The target was a zinc finger DksA/TraR C4-type domain-containing protein from unclassified Acidobacteriota.

Target sequence: MEALVDVDKFRRRLLALEDELRQRIEREVESARQTIDEQPAASDQSVVDELKEESFLLADNDRALLAQVRAALKRIEDGTFGRCVVDGGPIEEKRLEAVPWTQYCVKHQEQLEQTAALHTPKL

Starting nanobody (VHH), numbered sequentially along the chain: QLQLVESGGGLVQAGGSLRLSCTASGSSNYMGWFRQGPGKEREFVASITGGGSLTYYVDSVKGRFTISRDNAKNTLYLQMNSLKSEDTAVYYCAAITPGTLFEGGHWGKGTRVTVSS

Backbone model:
């Protein structure tokens, strides 16, 4: 009860998100597998290849997010949810409301993104 | 690089409705709407998953706003009903990828909503 944020609210959100992502990944994999099974009837192999690649890319992106959601649920279990990994300070509640799986406060996340943006090739 | 273009803003009387659109140049697994009112910081409004089945709203808009998406068109929507003067803001859509700042992602130009009394 001394937490800066309502951890139970975020636990329920993260559990719902975990379930949604798990189901989406299963559907994306099943869609890719069904495309393979129906390939002998397909008249254009390049279209089939594009459908398979799209399904796998969506699944990979969903798996990456699922991993972050599971790590956030682990932080709830460990009692560290809502703490920025860089300095241990509190993550703003408005940020957690927008991005419940975040491990960075706004300041440190901005620093990470600005550093990545500065690595743009010049021509 | 993902590009986002918002539209649908305008002037509306209190109690009225608007529908905002955001067209994306590609797909994203998690999208949302933010807004920035006069003299205020940008704030989160609503989000939706890539499949469209899980939505989340901040308390101030629950029951009045509905987020949805059309993945065939790479378009995100915000239906705003029962508008209040405090909803006056520039509205931005955003796409989230793992590890990015929601507010620091690729923001569009925004679309202005003005609610008059």
């Amino acid at each position: 009860m001394e937490a800066l944020v309502d951890v139970d609210k975020f636990r329920r959100r993260l559990l719902a998100l975990e379930d949604e992502l798990r189901q989406r990944i299963e559907r994306e994999v099943e869609s890719a597998r069904q495309t393979i099974d129906e390939q002998p009837a397909a008249s254009d192999q390049s279209v089939v290849d594009e459908l398979k690649e799209e399904s796998f890319l969506l699944a990979d992106n969903d798996r990456a997010l699922l991993a972050q959601v599971r790590a956030a649920l682990k932080r709830i279990e460990d009692g560290t949810f809502g703490r920025c990994v860089v300095d241990g300070g509190p993550i703003e509640e408005k940020r957690l409301e927008a991005v419940p799986w975040t491990q960075y406060c706004v300041k440190h996340q901005e620093q990470l993104e600005q550093t990545a943006a500065l690595h743009t090739p010049k021509l | 690089q993902l590009q986002l273009v918002e539209s649908g803003g305008g002037l509306v009387q209190a109690g009225g409705s608007l529908r905002l659109s955001c067209t994306a140049s590609g797909s994203s697994n998690y999208m949302g709407w933010f807004r920035q009112g006069p003299g205020k910081e940008r704030e989160f409004v609503a989000s939706i998953t890539g499949g469209g089945s899980l939505t989340y709203y901040v308390d101030s808009v629950k029951g009045r706003f509905t987020i949805s998406r059309d993945n065939a068109k790479n378009t995100l929507y915000l239906q705003m009903n029962s508008l209040k003067s405090e909803d006056t803001a520039v509205y931005y859509c955003a796409a989230i990828t793992p590890g990015t700042l929601f507010e620091g992602g690729h923001w569009g130009k925004g679309t202005r909503v003005t609610v008059s009394s």

Nothing was measured in the laboratory: the structures and the effect of every edit were computed predictions.

## Ser27Gly and Gly51Asp

Where Ser27Gly in CDR1 and Gly51Asp in CDR2 were made together, the binder's predicted affinity fell steeply. In the starting design, Ser27 had only grazed target Leu58, and Gly51 had lain at the edge of target Glu20 and Arg24. The variant could not be placed reliably on the target. A carboxylate near Glu20 may have been repelled, but the effects of the two edits could not be separated.

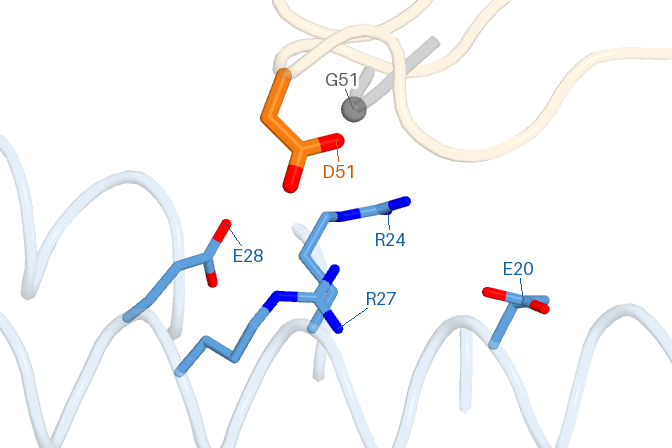
Gly51Asp is shown with the old residue in gray, the new side chain in orange, and target Glu20, Arg24, Arg27 and Glu28 in blue. Dashes in these pictures mark polar contacts in a single prediction; the text goes by what most predictions agree on, which may be fewer bonds.

## Gly51Glu and Tyr56Asp

Relative to the current lead, still the starting design, Gly51Glu with Tyr56Asp greatly weakened the modelled association. Tyr56, just beyond CDR2, had rested against target Arg13 and Glu97 and hydrogen-bonded to the latter. No dependable complex emerged. Plausibly, the loss of the ring and the arrival of acids near target Glu20 and Glu97 were unfavorable.

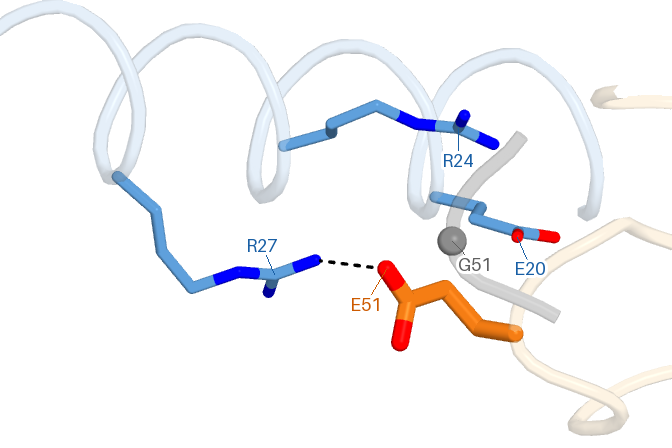
Gly51Glu is shown beside target Glu20, Arg24 and Arg27.

## Gly51Asp and Gly99Gln

With Gly51Asp and the CDR3 edit Gly99Gln, predicted binding deteriorated sharply against the current lead. The backbone of Gly99 had hydrogen-bonded to target Gln109, and the new arrangement was too uncertain to interpret. Every variant so far had carried an acid at binder position 51, which suggested a conflict with target Glu20, although a second edit was always present.

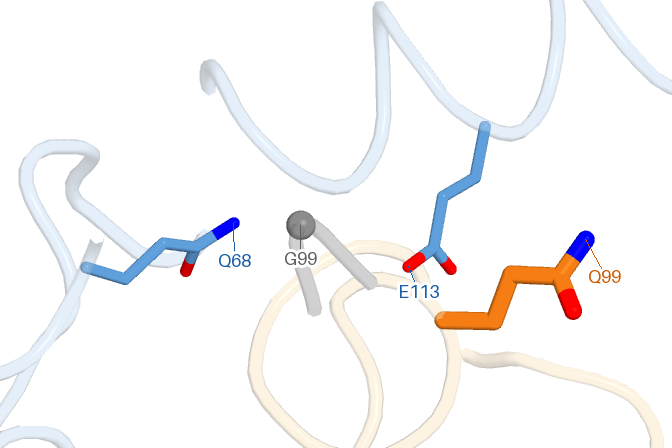
Gly99Gln is shown near target Gln68 and Glu113, with the variant laid onto the earlier design's pose.

## Ile96Leu and Gly99Ser

For the binder in complex with the target, the CDR3 pair Ile96Leu and Gly99Ser was predicted to enhance affinity. Ile96 had leaned on target Trp101, whereas Leu96 reached both Trp101 and Leu65. Ser99 gave up the backbone bond to target Gln109 and found no lasting partner. Leucine's different branching may have fitted the hydrophobic patch better, though neither edit was tested alone. Both were carried forward.

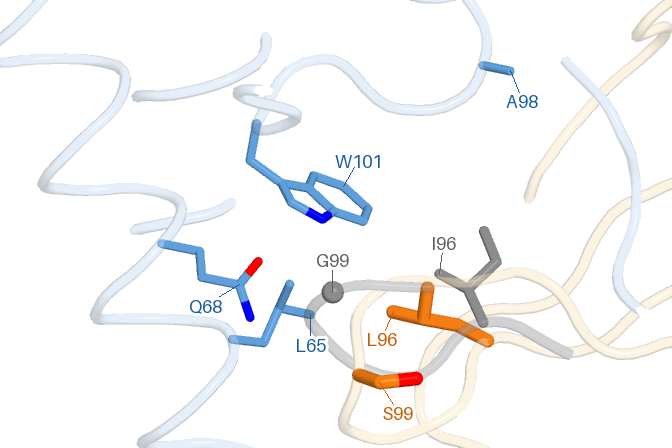
Ile96Leu and Gly99Ser are shown with target Leu65, Gln68, Ala98 and Trp101.

## Tyr56Arg and Phe102Val

Where Tyr56Arg and Phe102Val were introduced into the new lead, computed affinity dropped markedly. Tyr56 had lain against target Arg13 and hydrogen-bonded to Glu97, while Phe102 in CDR3 had covered target Val99, a loop residue. No convincing binding mode remained. The arginine may have been repelled by Arg13, and valine offered less nonpolar surface than the ring it replaced.

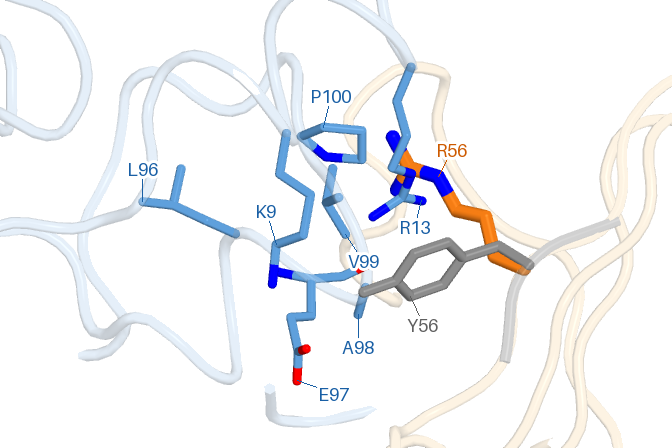
Tyr56Arg is shown among target Lys9, Arg13 and Glu97, with the variant superimposed on the earlier pose.

## Thr49Trp

Relative to the current lead, Thr49Trp severely weakened the predicted association. Thr49, near the start of CDR2, had both touched and hydrogen-bonded to Glu20 on a target helix. The variant had no well-defined position on the target. Tryptophan removed the hydroxyl, and its indole was probably too bulky for so close an approach.

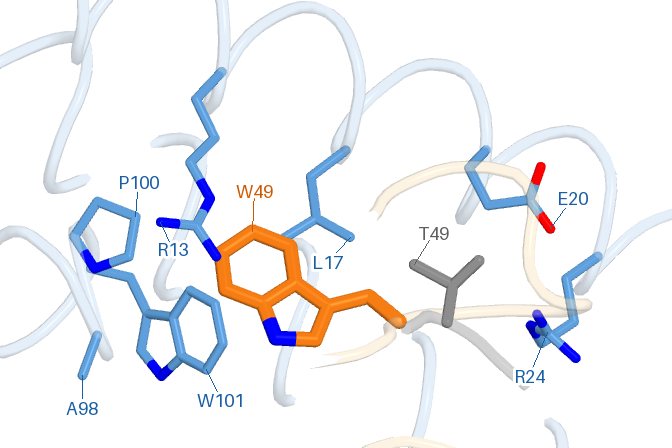
Thr49Trp is shown among target Leu17, Glu20, Arg24 and Trp101.

## Thr49Ser

With Thr49Ser, predicted binding improved over the current lead. Serine kept the hydrogen bond to target Glu20 but no longer packed against it, and the binder shifted. The backbone of binder Gly51 gained a bond to Glu20 and binder Tyr56 settled against target Glu97, while binder Leu96 left target Leu65. Removing the methyl group while retaining the hydroxyl apparently let CDR2 seat more favorably. The edit was kept.

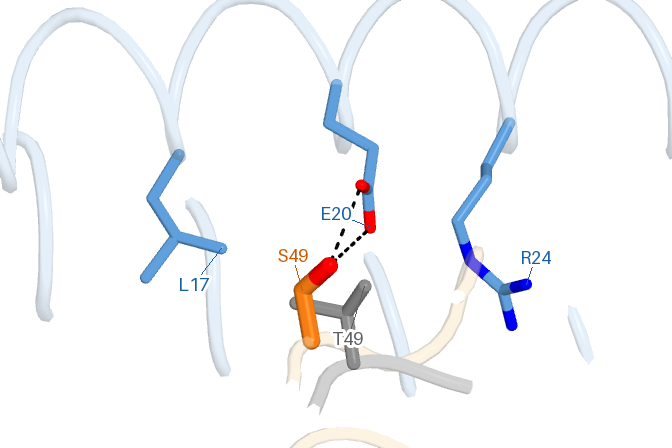
Thr49Ser is shown with target Leu17, Glu20 and Arg24.

## Tyr30Val

In the modelled complex, Tyr30Val was a strongly affinity-reducing change. In the current lead, this CDR1 tyrosine had hydrogen-bonded to target Arg13 while its ring met target Leu17 and Trp101. The variant yielded no trustworthy structure of the complex. Valine, although hydrophobic, lacked the hydroxyl and presumably the reach to bridge these residues.

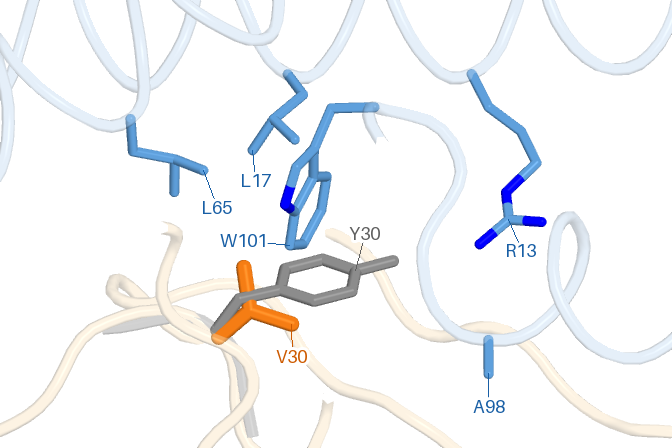
Tyr30Val is shown near target Arg13, Leu17 and Trp101, with the variant laid onto the earlier pose.

## Ser53Ile and Leu54Phe

Where Ser53Ile and Leu54Phe were made in CDR2, predicted affinity fell far below that of the current lead. Ser53 had hydrogen-bonded to target Glu20, and Leu54 had nestled against target Ala16, Leu17 and Glu20. The new contacts could not be established. Either the missing hydroxyl or crowding of the helix by the larger side chains could have been responsible.

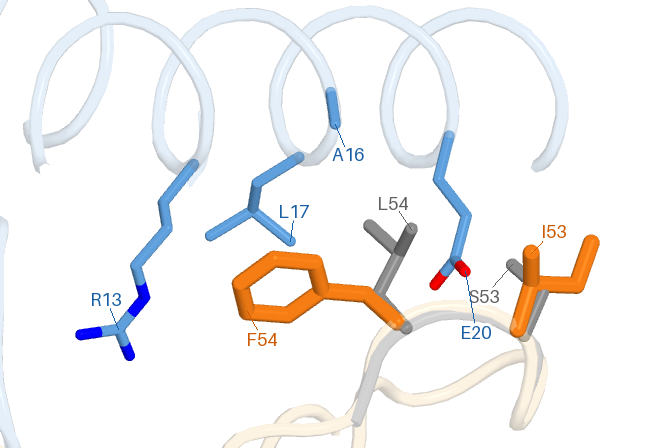
Ser53Ile and Leu54Phe are shown by target Arg13, Ala16, Leu17 and Glu20, with the variant overlaid on the earlier pose.

## Gly52Asp

Relative to the current lead, Gly52Asp did not appreciably alter the predicted association. Gly52 had merely brushed target Glu20, and the aspartate made no persistent contact. An acid was thus tolerated at this point in CDR2, perhaps because it faced the solvent. The edit was not retained.

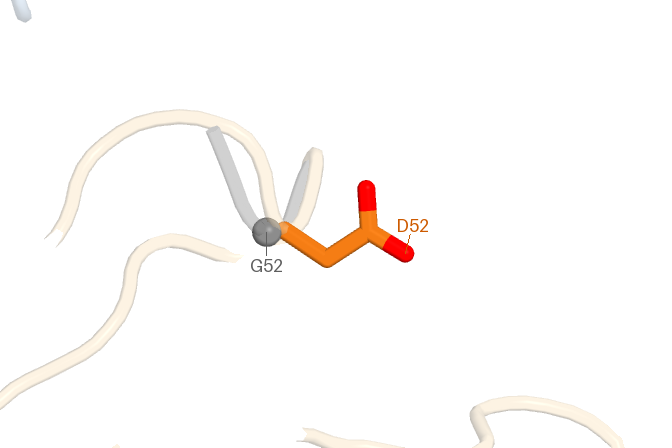
Gly52Asp is shown with no target residue close enough to be drawn.

## Ser53Thr and Thr100Ser

With Ser53Thr and Thr100Ser, modelled binding deteriorated against the current lead. Thr53 preserved the hydrogen bond to target Glu20 and added another through its backbone, and binder Ser27 came to rest on target Leu58. In CDR3, Thr100 had skimmed target Gln109 and Glu113, whereas Ser100 had no stable contact. These changes did not readily explain the decline.

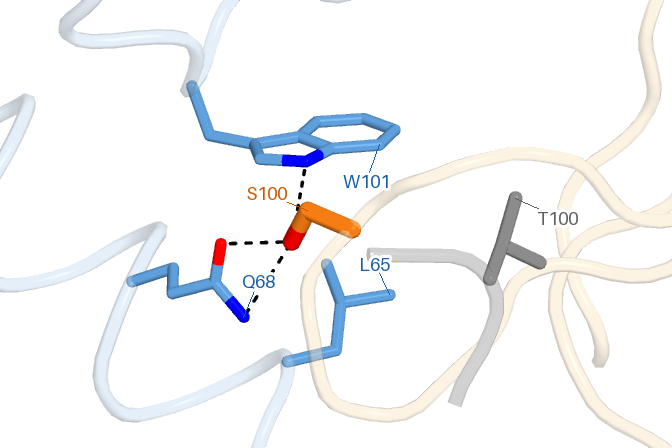
Thr100Ser is shown near target Leu65, Gln68 and Trp101, with the old binder laid onto the new pose.

## Gly50Ser and Leu101Pro

For the bound nanobody, Gly50Ser with Leu101Pro was predicted to reduce affinity. Ser50 replaced glycine's backbone hydrogen bond to target Arg24 with a side-chain bond. Leu101 had packed against target Gln109, but proline only grazed target Arg95, and binder Asn29 lost its bond to target Asp62. Proline may have constrained CDR3 unfavorably, although its effect was not isolated.

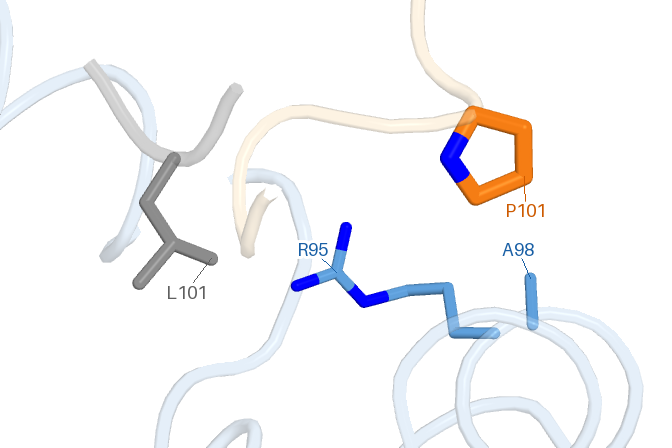
Leu101Pro is shown beside target Arg95 and Ala98, with the old binder superimposed on the new pose.

## Ser27Asp and Ser53Gly

Where Ser27Asp and Ser53Gly were made, expected affinity sank well below that of the current lead. Ser27 had made only glancing contact with target Leu58, whereas Ser53 had hydrogen-bonded to target Glu20. No reliable complex was obtained. Losing that hydroxyl and loosening CDR2 offered one explanation, but a cost from the added charge could not be excluded.

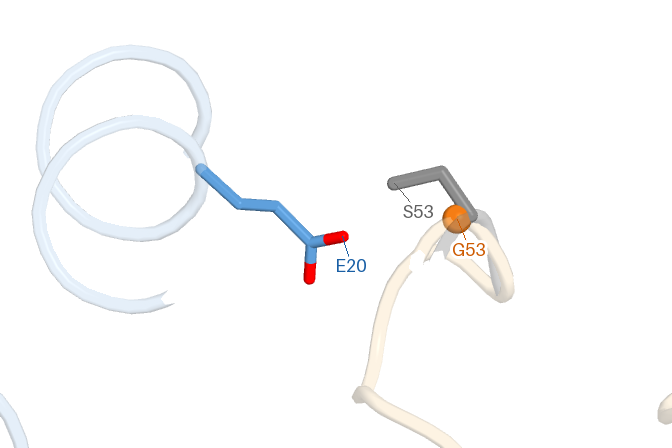
Ser53Gly is shown next to target Glu20, with the variant laid onto the earlier pose.

## Gly51Ser and Glu103Asp

Relative to the current lead, Gly51Ser with Glu103Asp left the computed association essentially unchanged. Ser51 kept the backbone bond to target Glu20 and added a side-chain bond and packing, and the backbone of binder Gly50 also engaged Glu20. In CDR3, Glu103 had lacked a steady partner, and Asp103 scarcely reached target Val106. Position 51 evidently accepted a small neutral side chain, but the extra contacts brought no net gain. Neither edit was kept.

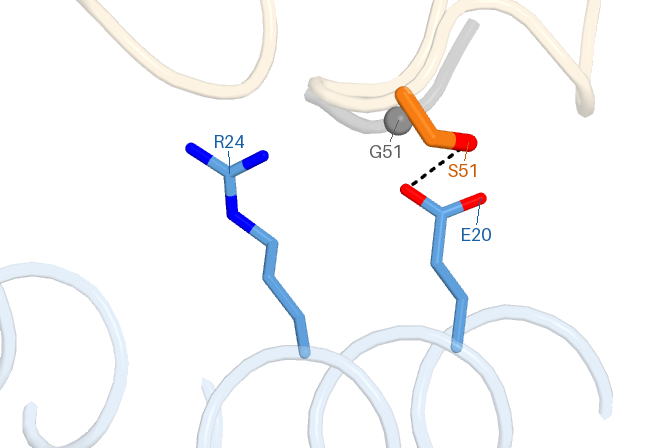
Gly51Ser is shown with target Glu20 and Arg24.

## Asn29Trp

With Asn29Trp in CDR1, predicted binding deteriorated greatly. In the current lead, Asn29 had hydrogen-bonded to target Asp62 and touched Leu65, but tryptophan held no consistent contact. Elsewhere, binder Leu96 and Pro98 met target Leu65 and Asn61, respectively, and binder Glu103 formed a salt bridge with target Arg95. These gains apparently could not replace a small, well-placed amide.

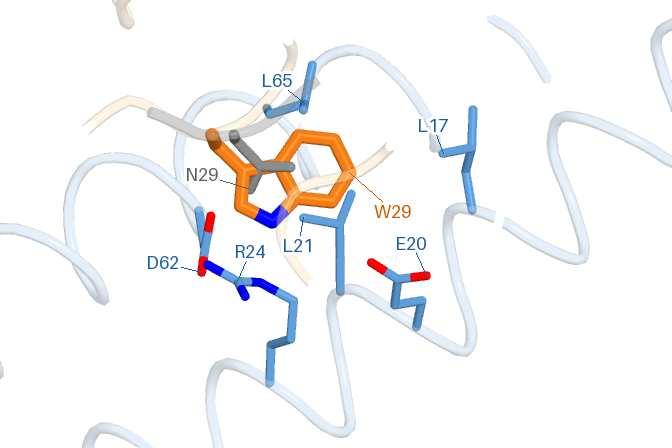
Asn29Trp is shown among target Leu21, Arg24, Asp62 and Leu65.

## Asn29Lys and Ser53Lys

In the modelled complex, Asn29Lys with Ser53Lys was a sharply affinity-reducing change. The original residues had hydrogen-bonded to target Asp62 and Glu20, respectively. Although lysines might seem complementary to those acids, the variant found no credible placement. The long side chains may have overshot sites suited to short ones, or been repelled by nearby target Arg24.

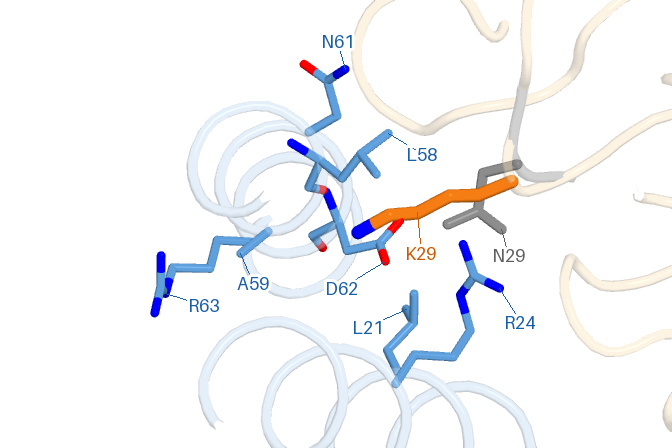
Asn29Lys is shown near target Arg24, Leu58, Asn61 and Asp62, with the variant overlaid on the earlier pose.

## Asn29His and Tyr56Phe

Where Asn29His and Tyr56Phe were made, predicted affinity fell heavily from that of the current lead. His29 still hydrogen-bonded to target Asp62 and also engaged the backbone of Asn61 and Asp62, packing against both, but it lost asparagine's contact with target Leu65. Phe56 stayed against target Arg13 but no longer met Glu97. The tyrosine hydroxyl may have mattered, or histidine may have fitted poorly despite its contacts.

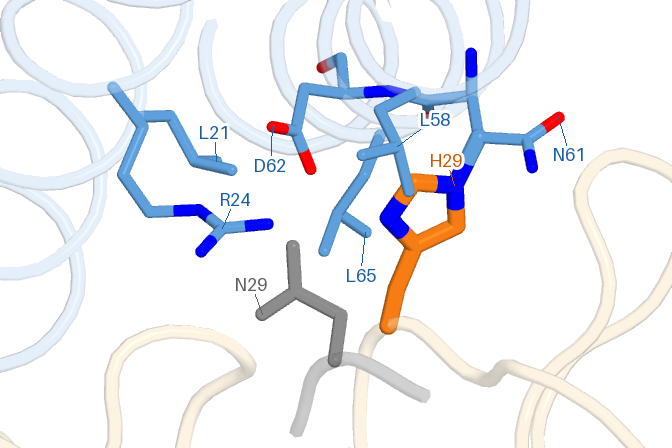
Asn29His is shown with target Asn61, Asp62 and Leu65.

## Phe102Leu and Glu103Asn

Relative to the current lead, Phe102Leu with Glu103Asn strengthened the predicted association. Phe102 had by then only brushed target Gln109 and Glu113, whereas Leu102 packed along the target helix at Val106, Gln109 and Glu110. Asn103, replacing an unengaged glutamate, hydrogen-bonded to Glu110 through its own backbone. Leucine may have fitted the helix better, and removing a negative charge may have eased the approach to this acidic surface. Both edits were kept, with their separate contributions unresolved.

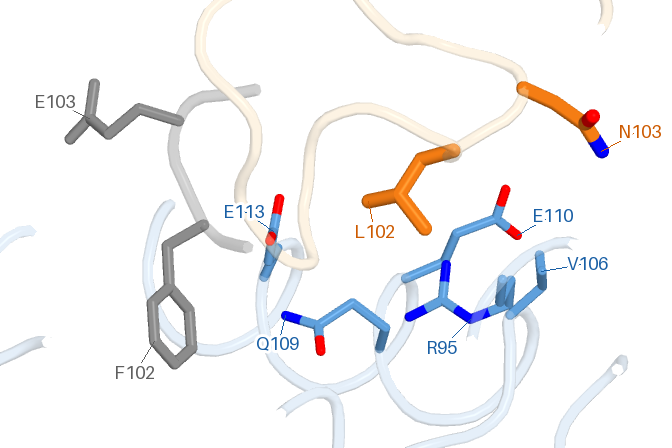
Phe102Leu and Glu103Asn are shown by target Val106, Gln109, Glu110 and Glu113, with the old binder laid onto the new pose.

## The final design and the target's preferences

The best design overall carried Thr49Ser, Ile96Leu, Gly99Ser, Phe102Leu and Glu103Asn. It was predicted to bind far better than the starting design, and its interface was modelled with moderate confidence.

Final sequence: QLQLVESGGGLVQAGGSLRLSCTASGSSNYMGWFRQGPGKEREFVASISGGGSLTYYVDSVKGRFTISRDNAKNTLYLQMNSLKSEDTAVYYCAALTPSTLLNGGHWGKGTRVTVSS

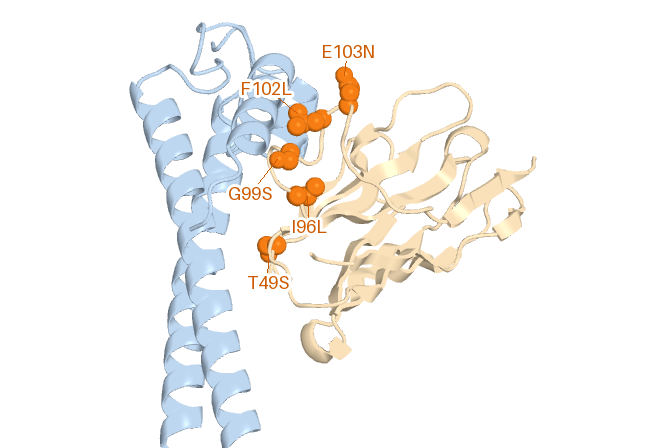
The whole final complex is shown with the target in pale blue, the binder in pale orange and the side chains that differ from the start as orange spheres.

The predictions favored a CDR2 of small, neutral hydrogen-bond donors around target Glu20, supplied by Ser49, Ser53 and the backbone of Gly51, with binder Leu54 covering the adjacent Ala16 and Leu17 of the target. They also favored a compact amide at binder position 29, facing target Asp62 and Leu65, and tyrosines at positions 30 and 56, the first against target Leu17 and Trp101 and the second between target Arg13 and Glu97. In CDR3, the preferred combinations were Leu96 with Ser99, which in the final model hydrogen-bonded to target Glu113, and an aliphatic Leu102 with a neutral Asn103 against the helix bearing target Glu110.

The clearest changes to avoid, each tested alone, were tryptophan at binder position 29 or 49 and valine at position 30. Paired edits argued more tentatively against acids at position 51, lysines at 29 and 53, proline at 101, and replacement of Ser53 or Tyr56. Additional contacts did not reliably raise predicted affinity, which appeared to depend more on matching the size and polarity of each side chain to its site.